Nanobody substitutions against ribonuclease P protein

The target was the ribonuclease P protein component from Chloroflexota: MIAVRSSVRRRYRLRSKDRFQQVRRQGRSYKHRLVILVTLPNDLPYSRFGFTASRRIGNAVKRNRARRLMREAVRLRLGDIKPGWDAVFIARKPIVDATFHEVRAACEALLTQADLLQHPDPNAISPRSP

The starting nanobody, numbered sequentially along its chain, was: QVQLQESGGGLVQPGGSLRLSCAASGSGFTIWYIGWYRQDPGKGRELVALITAGGSTGYAGSVKGRFTISRDNAKNTVYLEMSSLKPEDTAVYYCNALATDRGGDDYEFWGQGTQVTVSS

The two are predicted to dock like this:
């Protein structure tokens, strides 16, 4: 048995600028007051996530906070998100005044609308309490 | 600590079938994914199948339609059923779990691996 500390962000991140743009151009869009989600199928055994905040939402501090909140919202639900998808989360201007609770609820609502979110099976091998 | 124990590897002829098992135990972590990686000699590990805590599954294109990942929650065990095996499926297969501890840090846990050899 071997345990290795993992950089979860690296494996499940959309890192290619070209793929990021392809998802935004060709993906299906789902909108919430705080966040837009765009999804496109991939051919991988896992999903990848991208987070963006344009200069229109605010200064660098506000953009970094927005990306961090969306990223944390997704991380908390990794086990509930269906594999095989590339998903881009785009901050909208009202996010700058939102709490983490509100951002988390927005991301969860969008993932549900996209049919990407699944509740934990109560009989799962290592079940999480939602 | 999460502990993973694989079994079920062996030698099989092309076209044959094997079922790998990964028994999971431990506490103190929330497990998000359990999956099977394989590794050719001299190469990196490739994720071939994954099952999420919610029960969704994903497959690499090279194994779709031939491999099936499933779980038996009563036994805390994940299975990889491999059919229509080919010589290129020869590899060491590793069970892997992605989990988060109470402090919010992410960990991967690995089994010790089980050899699958597909040879005429």
């Amino acid at each position: 048995m071997i345990a290795v500390r993992s950089s979860v962000r690296r494996r499940y991140r959309l890192r290619s600028k070209d793929r990021f743009q392809q998802v935004r151009r060709q993906g299906r869009s789902y909108k919430h007051r705080l966040v837009i989600l765009v999804t496109l199928p991939n051919d991988l055994p896992y999903s990848r996530f991208g987070f963006t905040a344009s200069r229109r939402i605010g200064n660098a501090v506000k953009r970094n906070r927005a990306r961090r909140l969306m990223r944390e919202a997704v991380r908390l639900r990794l086990g509930d998100i269906k594999p095989g998808w590339d998903a881009v989360f785009i901050a909208r201007k009202p996010i700058v005044d939102a709490t983490f609770h509100e951002v988390r609820a927005a991301c969860e609502a969008l993932l549900t609308q996209a049919d990407l979110l699944q509740h934990p099976d109560p009989n799962a091998i290592s079940p999480r309490s939602p | 600590q999460v502990q993973l124990q694989e079994s079920g590897g062996g030698l099989v002829q092309p076209g044959g079938s094997l079922r790998l098992s990964c028994a999971a135990s431990g506490s103190g972590f929330t497990i998000w994914y359990i999956g099977w990686y394989r590794q050719d000699p001299g190469k990196g590990r490739e994720l071939v199948a994954l099952i999420t805590a919610g029960g969704s599954t994903g497959y690499a294109g090279s194994v779709k339609g031939r491999f099936t990942i499933s779980r038996d929650n009563a036994k805390n065990t994940v299975y990889l059923e491999m059919s229509s095996l080919k010589p290129e499926d020869t590899a060491v297969y590793y069970c892997n779990a992605l989990a988060t501890d109470r402090g919010g840090d992410d960990y991967e846990f690995w089994g010790q691996g089980t050899q699958v050899t597909v040879s005429s």

All structures and changes in binding described here were computed by a model, and none was measured.

(1) T52I changed a CDR2 threonine that hydrogen-bonded to the backbone of target G79 and rested against P83. Predicted binding was weaker, so the starting design remained the incumbent. The model could not place the variant reliably, but isoleucine's lack of a hydroxyl may have mattered.

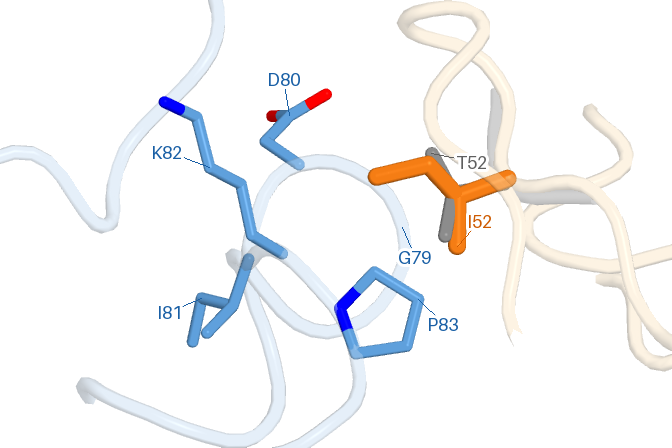
T52I near target G79 and P83, with the old side chain gray, the new one orange and target residues blue. The close-ups each come from a single predicted structure, whose polar contacts are dashed; the description keeps to bonds found in a majority of the models.

(2) I31P+G58Q replaced a CDR1 isoleucine lying against target S126 and a CDR2 glycine that grazed target P45 and P83. By the model, this variant was far less likely to bind. No dependable pose emerged. Proline restricts the backbone and glutamine needs more room than glycine, so either could have been responsible.

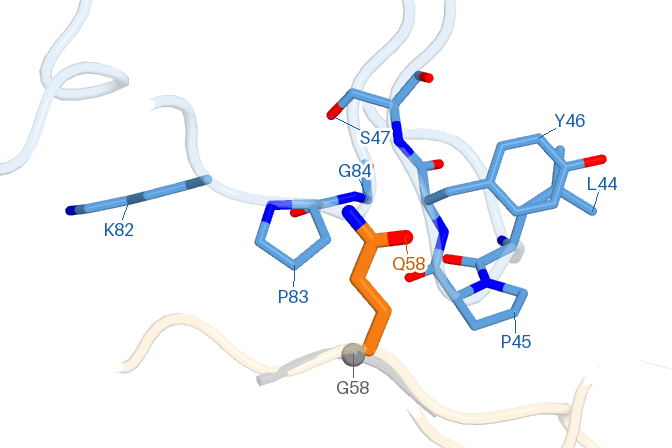
G58Q, laid onto the earlier design's pose, near target P45, Y46 and P83.

(3) I34V+L98D altered CDR1 I34, which touched target I125, and CDR3 L98, which lay against target V8 and Y12. Predicted binding was stronger, and this variant became the incumbent. D98 formed a salt bridge with target R11 and a hydrogen bond with Y12, while V34 had no lasting contact. Binder W32 also reached target Y12, and binder K64 lost its salt bridge to target D43. Pairing a carboxylate with arginine probably helped, although neither substitution was tested alone.

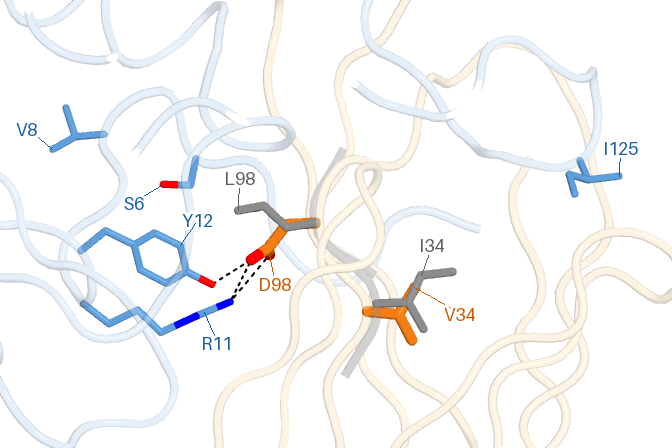
L98D and I34V with target V8, R11, Y12 and I125.

(4) G54N+G55A replaced adjacent CDR2 glycines, the first bonded backbone to backbone with target G79, the second just brushing target Q118. The pair was predicted to impair binding greatly. N54 hydrogen-bonded to target D80 and the Q118 backbone, but the G79 bond was gone, and A55 made no stable contact. This turn may need backbone angles that glycine adopts most easily.

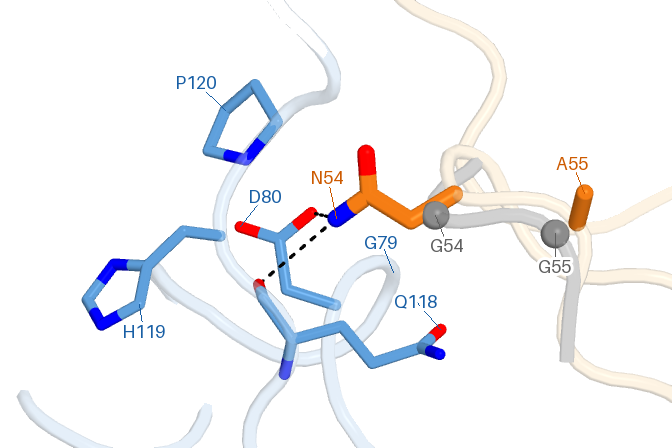
G54N and G55A with target G79, D80, Q118 and P120.

(5) D106S+Y107L changed CDR3, where D106 formed salt bridges with target R9 and R75 and a backbone hydrogen bond with S6, and binder Y107 lay against target I2 and R5. Predicted binding weakened. Both new residues only skimmed the target, and binder G104 lost its backbone bond to target R75. Removing an acid from between arginines was a plausible cause, though Y107L may have contributed.

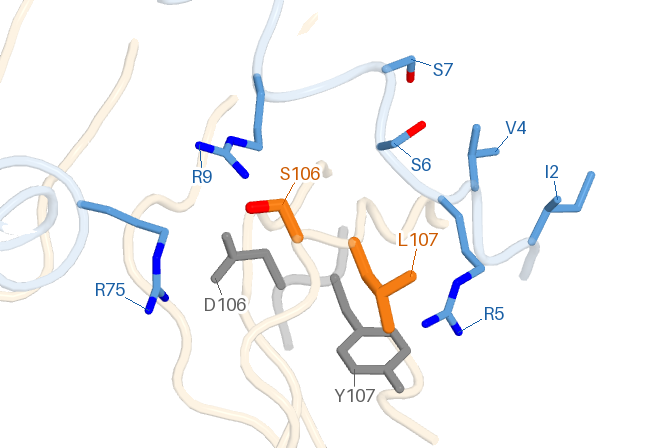
D106S and Y107L with target R5, S6, R9 and R75.

(6) Y107F removed the hydroxyl from the binder tyrosine beside target I2 and R5. Predicted binding was essentially unchanged, and the incumbent stayed. F107 kept the contact with R5, suggesting that the hydroxyl added little.

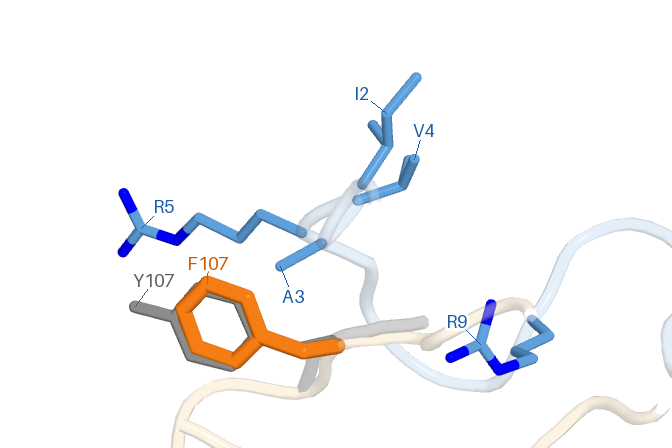
Y107F with target I2, V4 and R5.

(7) T52A+D98T replaced binder T52, which now touched target P83 and hydrogen-bonded to Q118, and binder D98, the partner of target R11 and Y12. The model made binding much less likely and gave no trustworthy pose. Losing the hydroxyl, the charge or both could explain the result.

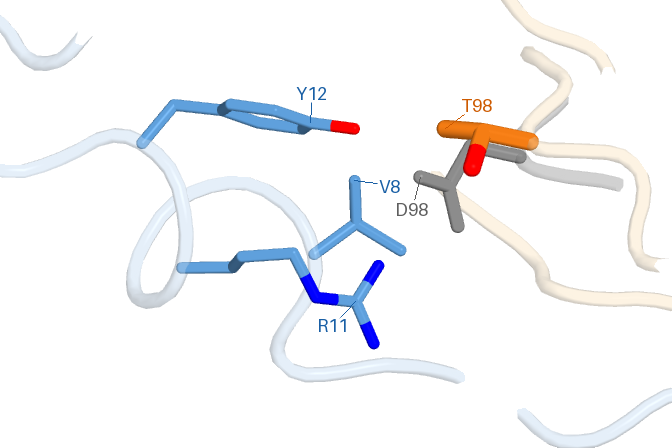
D98T with target V8, R11 and Y12.

(8) G58N+F109W enlarged binder G58, at the edge of target P45 and P83, and CDR3 F109, which touched target M1. Predicted binding was much weaker. The complex was too uncertain for its contacts to be read. Both variants that added a side chain at position 58 fared badly, hinting at limited room, but each carried a second substitution.

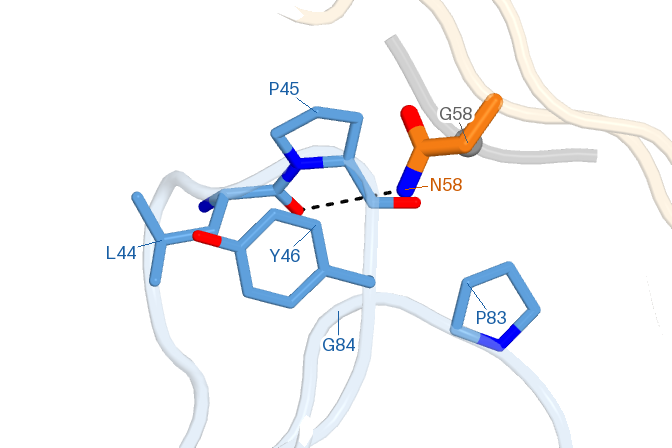
G58N with target P45, Y46 and P83.

(9) Y33F+G104S changed a CDR1 tyrosine that lay against target Y12, L78 and G79 and hydrogen-bonded to the L78 backbone, along with the CDR3 glycine whose backbone bonded to target R75. Together they were predicted to impair binding severely. F33 kept the packing without the hydrogen bond, S104 scarcely reached R75, and binder W32 traded target Y12 for G79. The lost polar contacts or a distorted CDR3 may have been costly, but the two substitutions could not be separated.

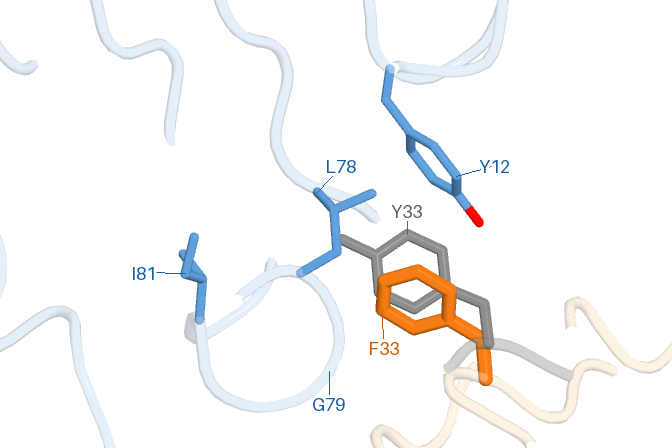
Y33F with target Y12, L78 and G79.

(10) Y33E+D106E put an acid in place of the same tyrosine and lengthened the binder aspartate paired with target R9 and R75. This variant was far less likely to bind, by the model, which found no reliable arrangement for it. A partly buried charge at position 33 or a poorer fit at 106 might have been the cause.

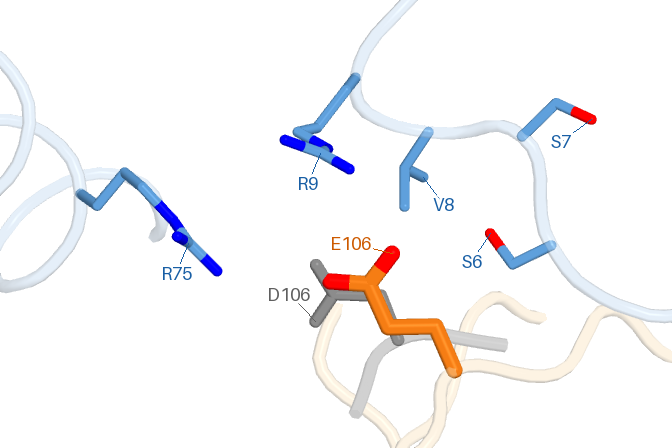
D106E with target S6, R9 and R75.

(11) A53Q+D105Y replaced CDR2 A53, bonded through its backbone to target G79, and CDR3 D105, salt-bridged to target R5. Predicted binding stayed about level, and the incumbent was kept. Q53 preserved the backbone bond, which needs no particular side chain, while Y105 hardly met R5. That salt bridge therefore seemed dispensable.

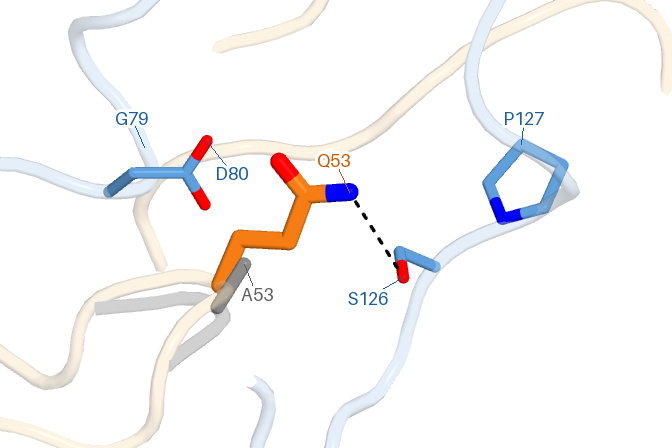
A53Q with target G79, D80 and P127.

(12) Y33N shortened the binder tyrosine that sat against target Y12, L78 and G79 and bonded to the L78 backbone. The substitution was predicted to improve binding and was carried into a new incumbent. N33 gave up those interactions for a hydrogen bond to target Y12, and binder W32 settled against target G79. Binder N73 and D106 lost bonds to the target backbone at I125 and S6, respectively. A small, neutral polar group apparently suited this site, with neither the ring nor the L78 bond essential.

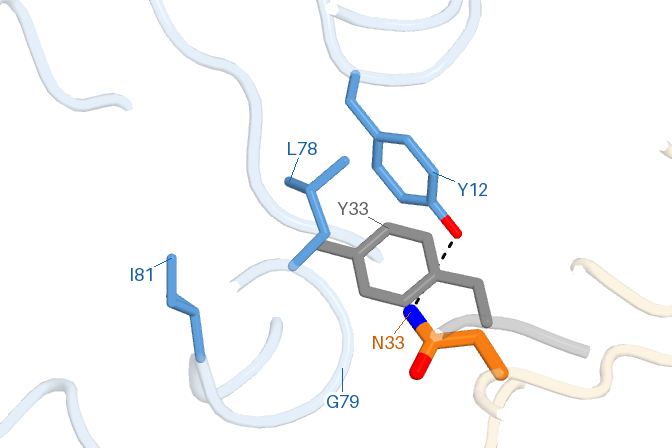
Y33N with target Y12, L78 and G79.

(13) Y59G+D98N changed CDR2 Y59, in glancing contact with target D43, L44 and P45, and binder D98, now salt-bridged to target R9 and R11 and hydrogen-bonded to Y12. Predicted binding was far weaker, and no convincing pose was found. Asparagine keeps aspartate's shape without its charge, so this agreed with variant 7 in suggesting a need for the acid. Removing the tyrosine could also have loosened CDR2.

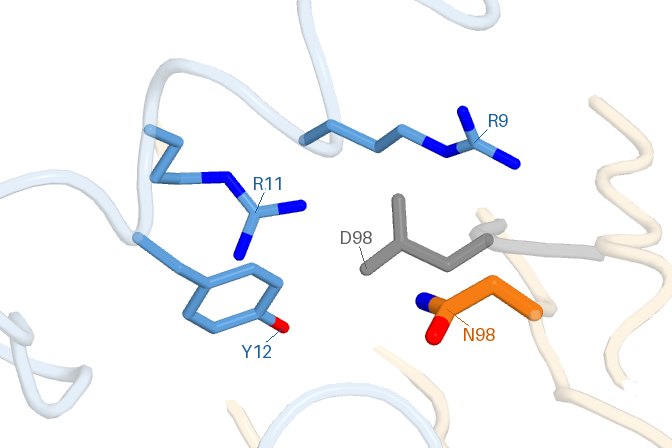
D98N with target R9, R11 and Y12.

(14) T52I was tried on the current incumbent, where the threonine only lightly touched target G79, I81, P83 and Q118. Binding was again less likely, by the model. I52 nestled against target G79, D80 and P83, and contacts appeared elsewhere, but binder S56 lost its backbone bond to target Q118. The bulkier, nonpolar residue may have disturbed local hydrogen bonding more than its packing repaid.

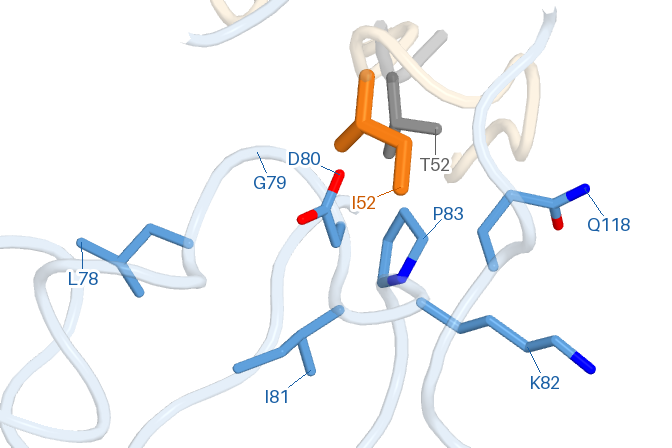
T52I with target G79, D80, P83 and Q118.

(15) S56A+G103R replaced the CDR2 serine hydrogen-bonded to target Q118 and a CDR3 glycine with no persistent contact. The model saw no appreciable change in binding, so the incumbent stood. A56 only grazed target P83 and Q118, and R103 found no steady partner. Binder W32 and D98 gained contact with target V8, perhaps offsetting the loss of the Q118 bonds and of the salt bridge from D98 to target R9.

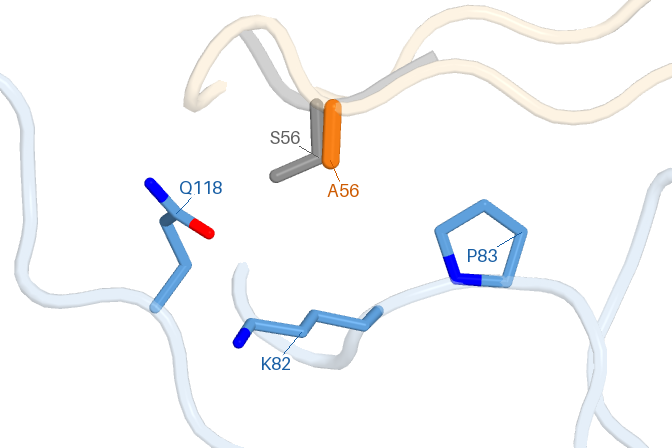
S56A with target K82, P83 and Q118.

(16) D105R+F109L reversed the charge of the binder residue paired with target R5 and shrank the one touching target M1. Predicted binding strengthened, and the variant became the incumbent. Neither new side chain held a steady contact. Binder N33 gained a bond to the target L78 backbone, binder D98 replaced W32 in packing against target Y12, and binder E108 lost its salt bridge to target R11. The contacts did not clearly explain the gain, which may have been indirect.

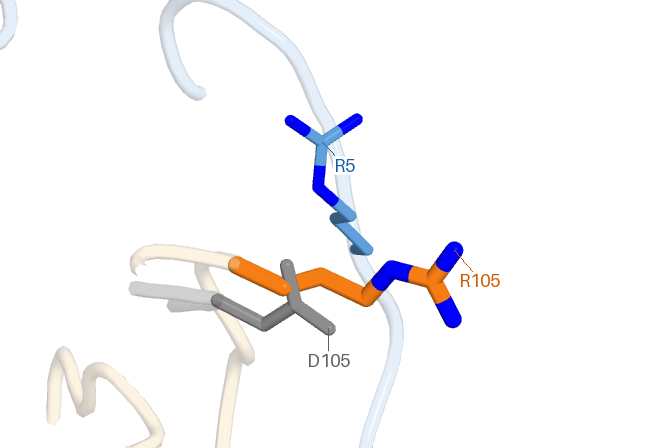
D105R with target R5.

The best design was variant 16, which carried Y33N+I34V+L98D+D105R+F109L and had a confidently modelled interface and far stronger predicted binding than the start: QVQLQESGGGLVQPGGSLRLSCAASGSGFTIWNVGWYRQDPGKGRELVALITAGGSTGYAGSVKGRFTISRDNAKNTVYLEMSSLKPEDTAVYYCNADATDRGGRDYELWGQGTQVTVSS

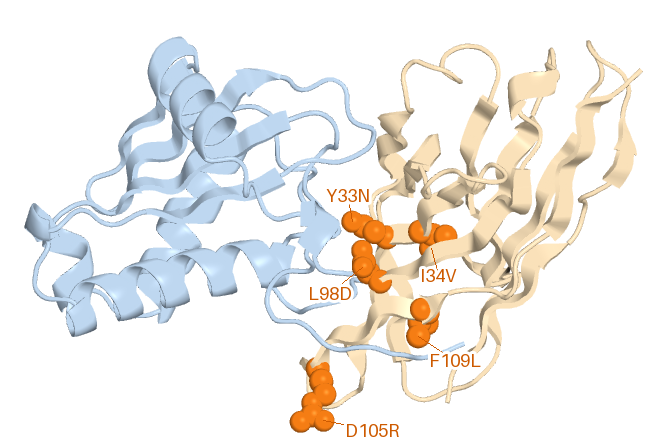
The whole final complex, with the target pale blue, the binder pale orange and side chains that differ from the start as orange spheres.

Overall, the predictions favored precisely placed acids facing the target's arginines. In the final model, binder D98 paired with target R9 and R11, binder D106 with target R75 and R128, and binder E108 with target R9. Every variant that replaced D98 or D106 had weaker predicted binding, although each included another substitution. Negative charge was not needed everywhere, since binder position 105 accepted tyrosine or arginine.

Beside target Y12 and L78, the model preferred a small neutral amide at binder position 33, the only gain traced to a single substitution, while binder W32 supplied aromatic packing on target L78 and G79. In CDR2 it favored threonine at 52 and a turn that let A53 and G54 bond to the backbone of target G79. The predictions argued against isoleucine at binder position 52 and, on the less certain evidence of paired substitutions, against replacing the binder glycines at 54, 55, 58 and 104.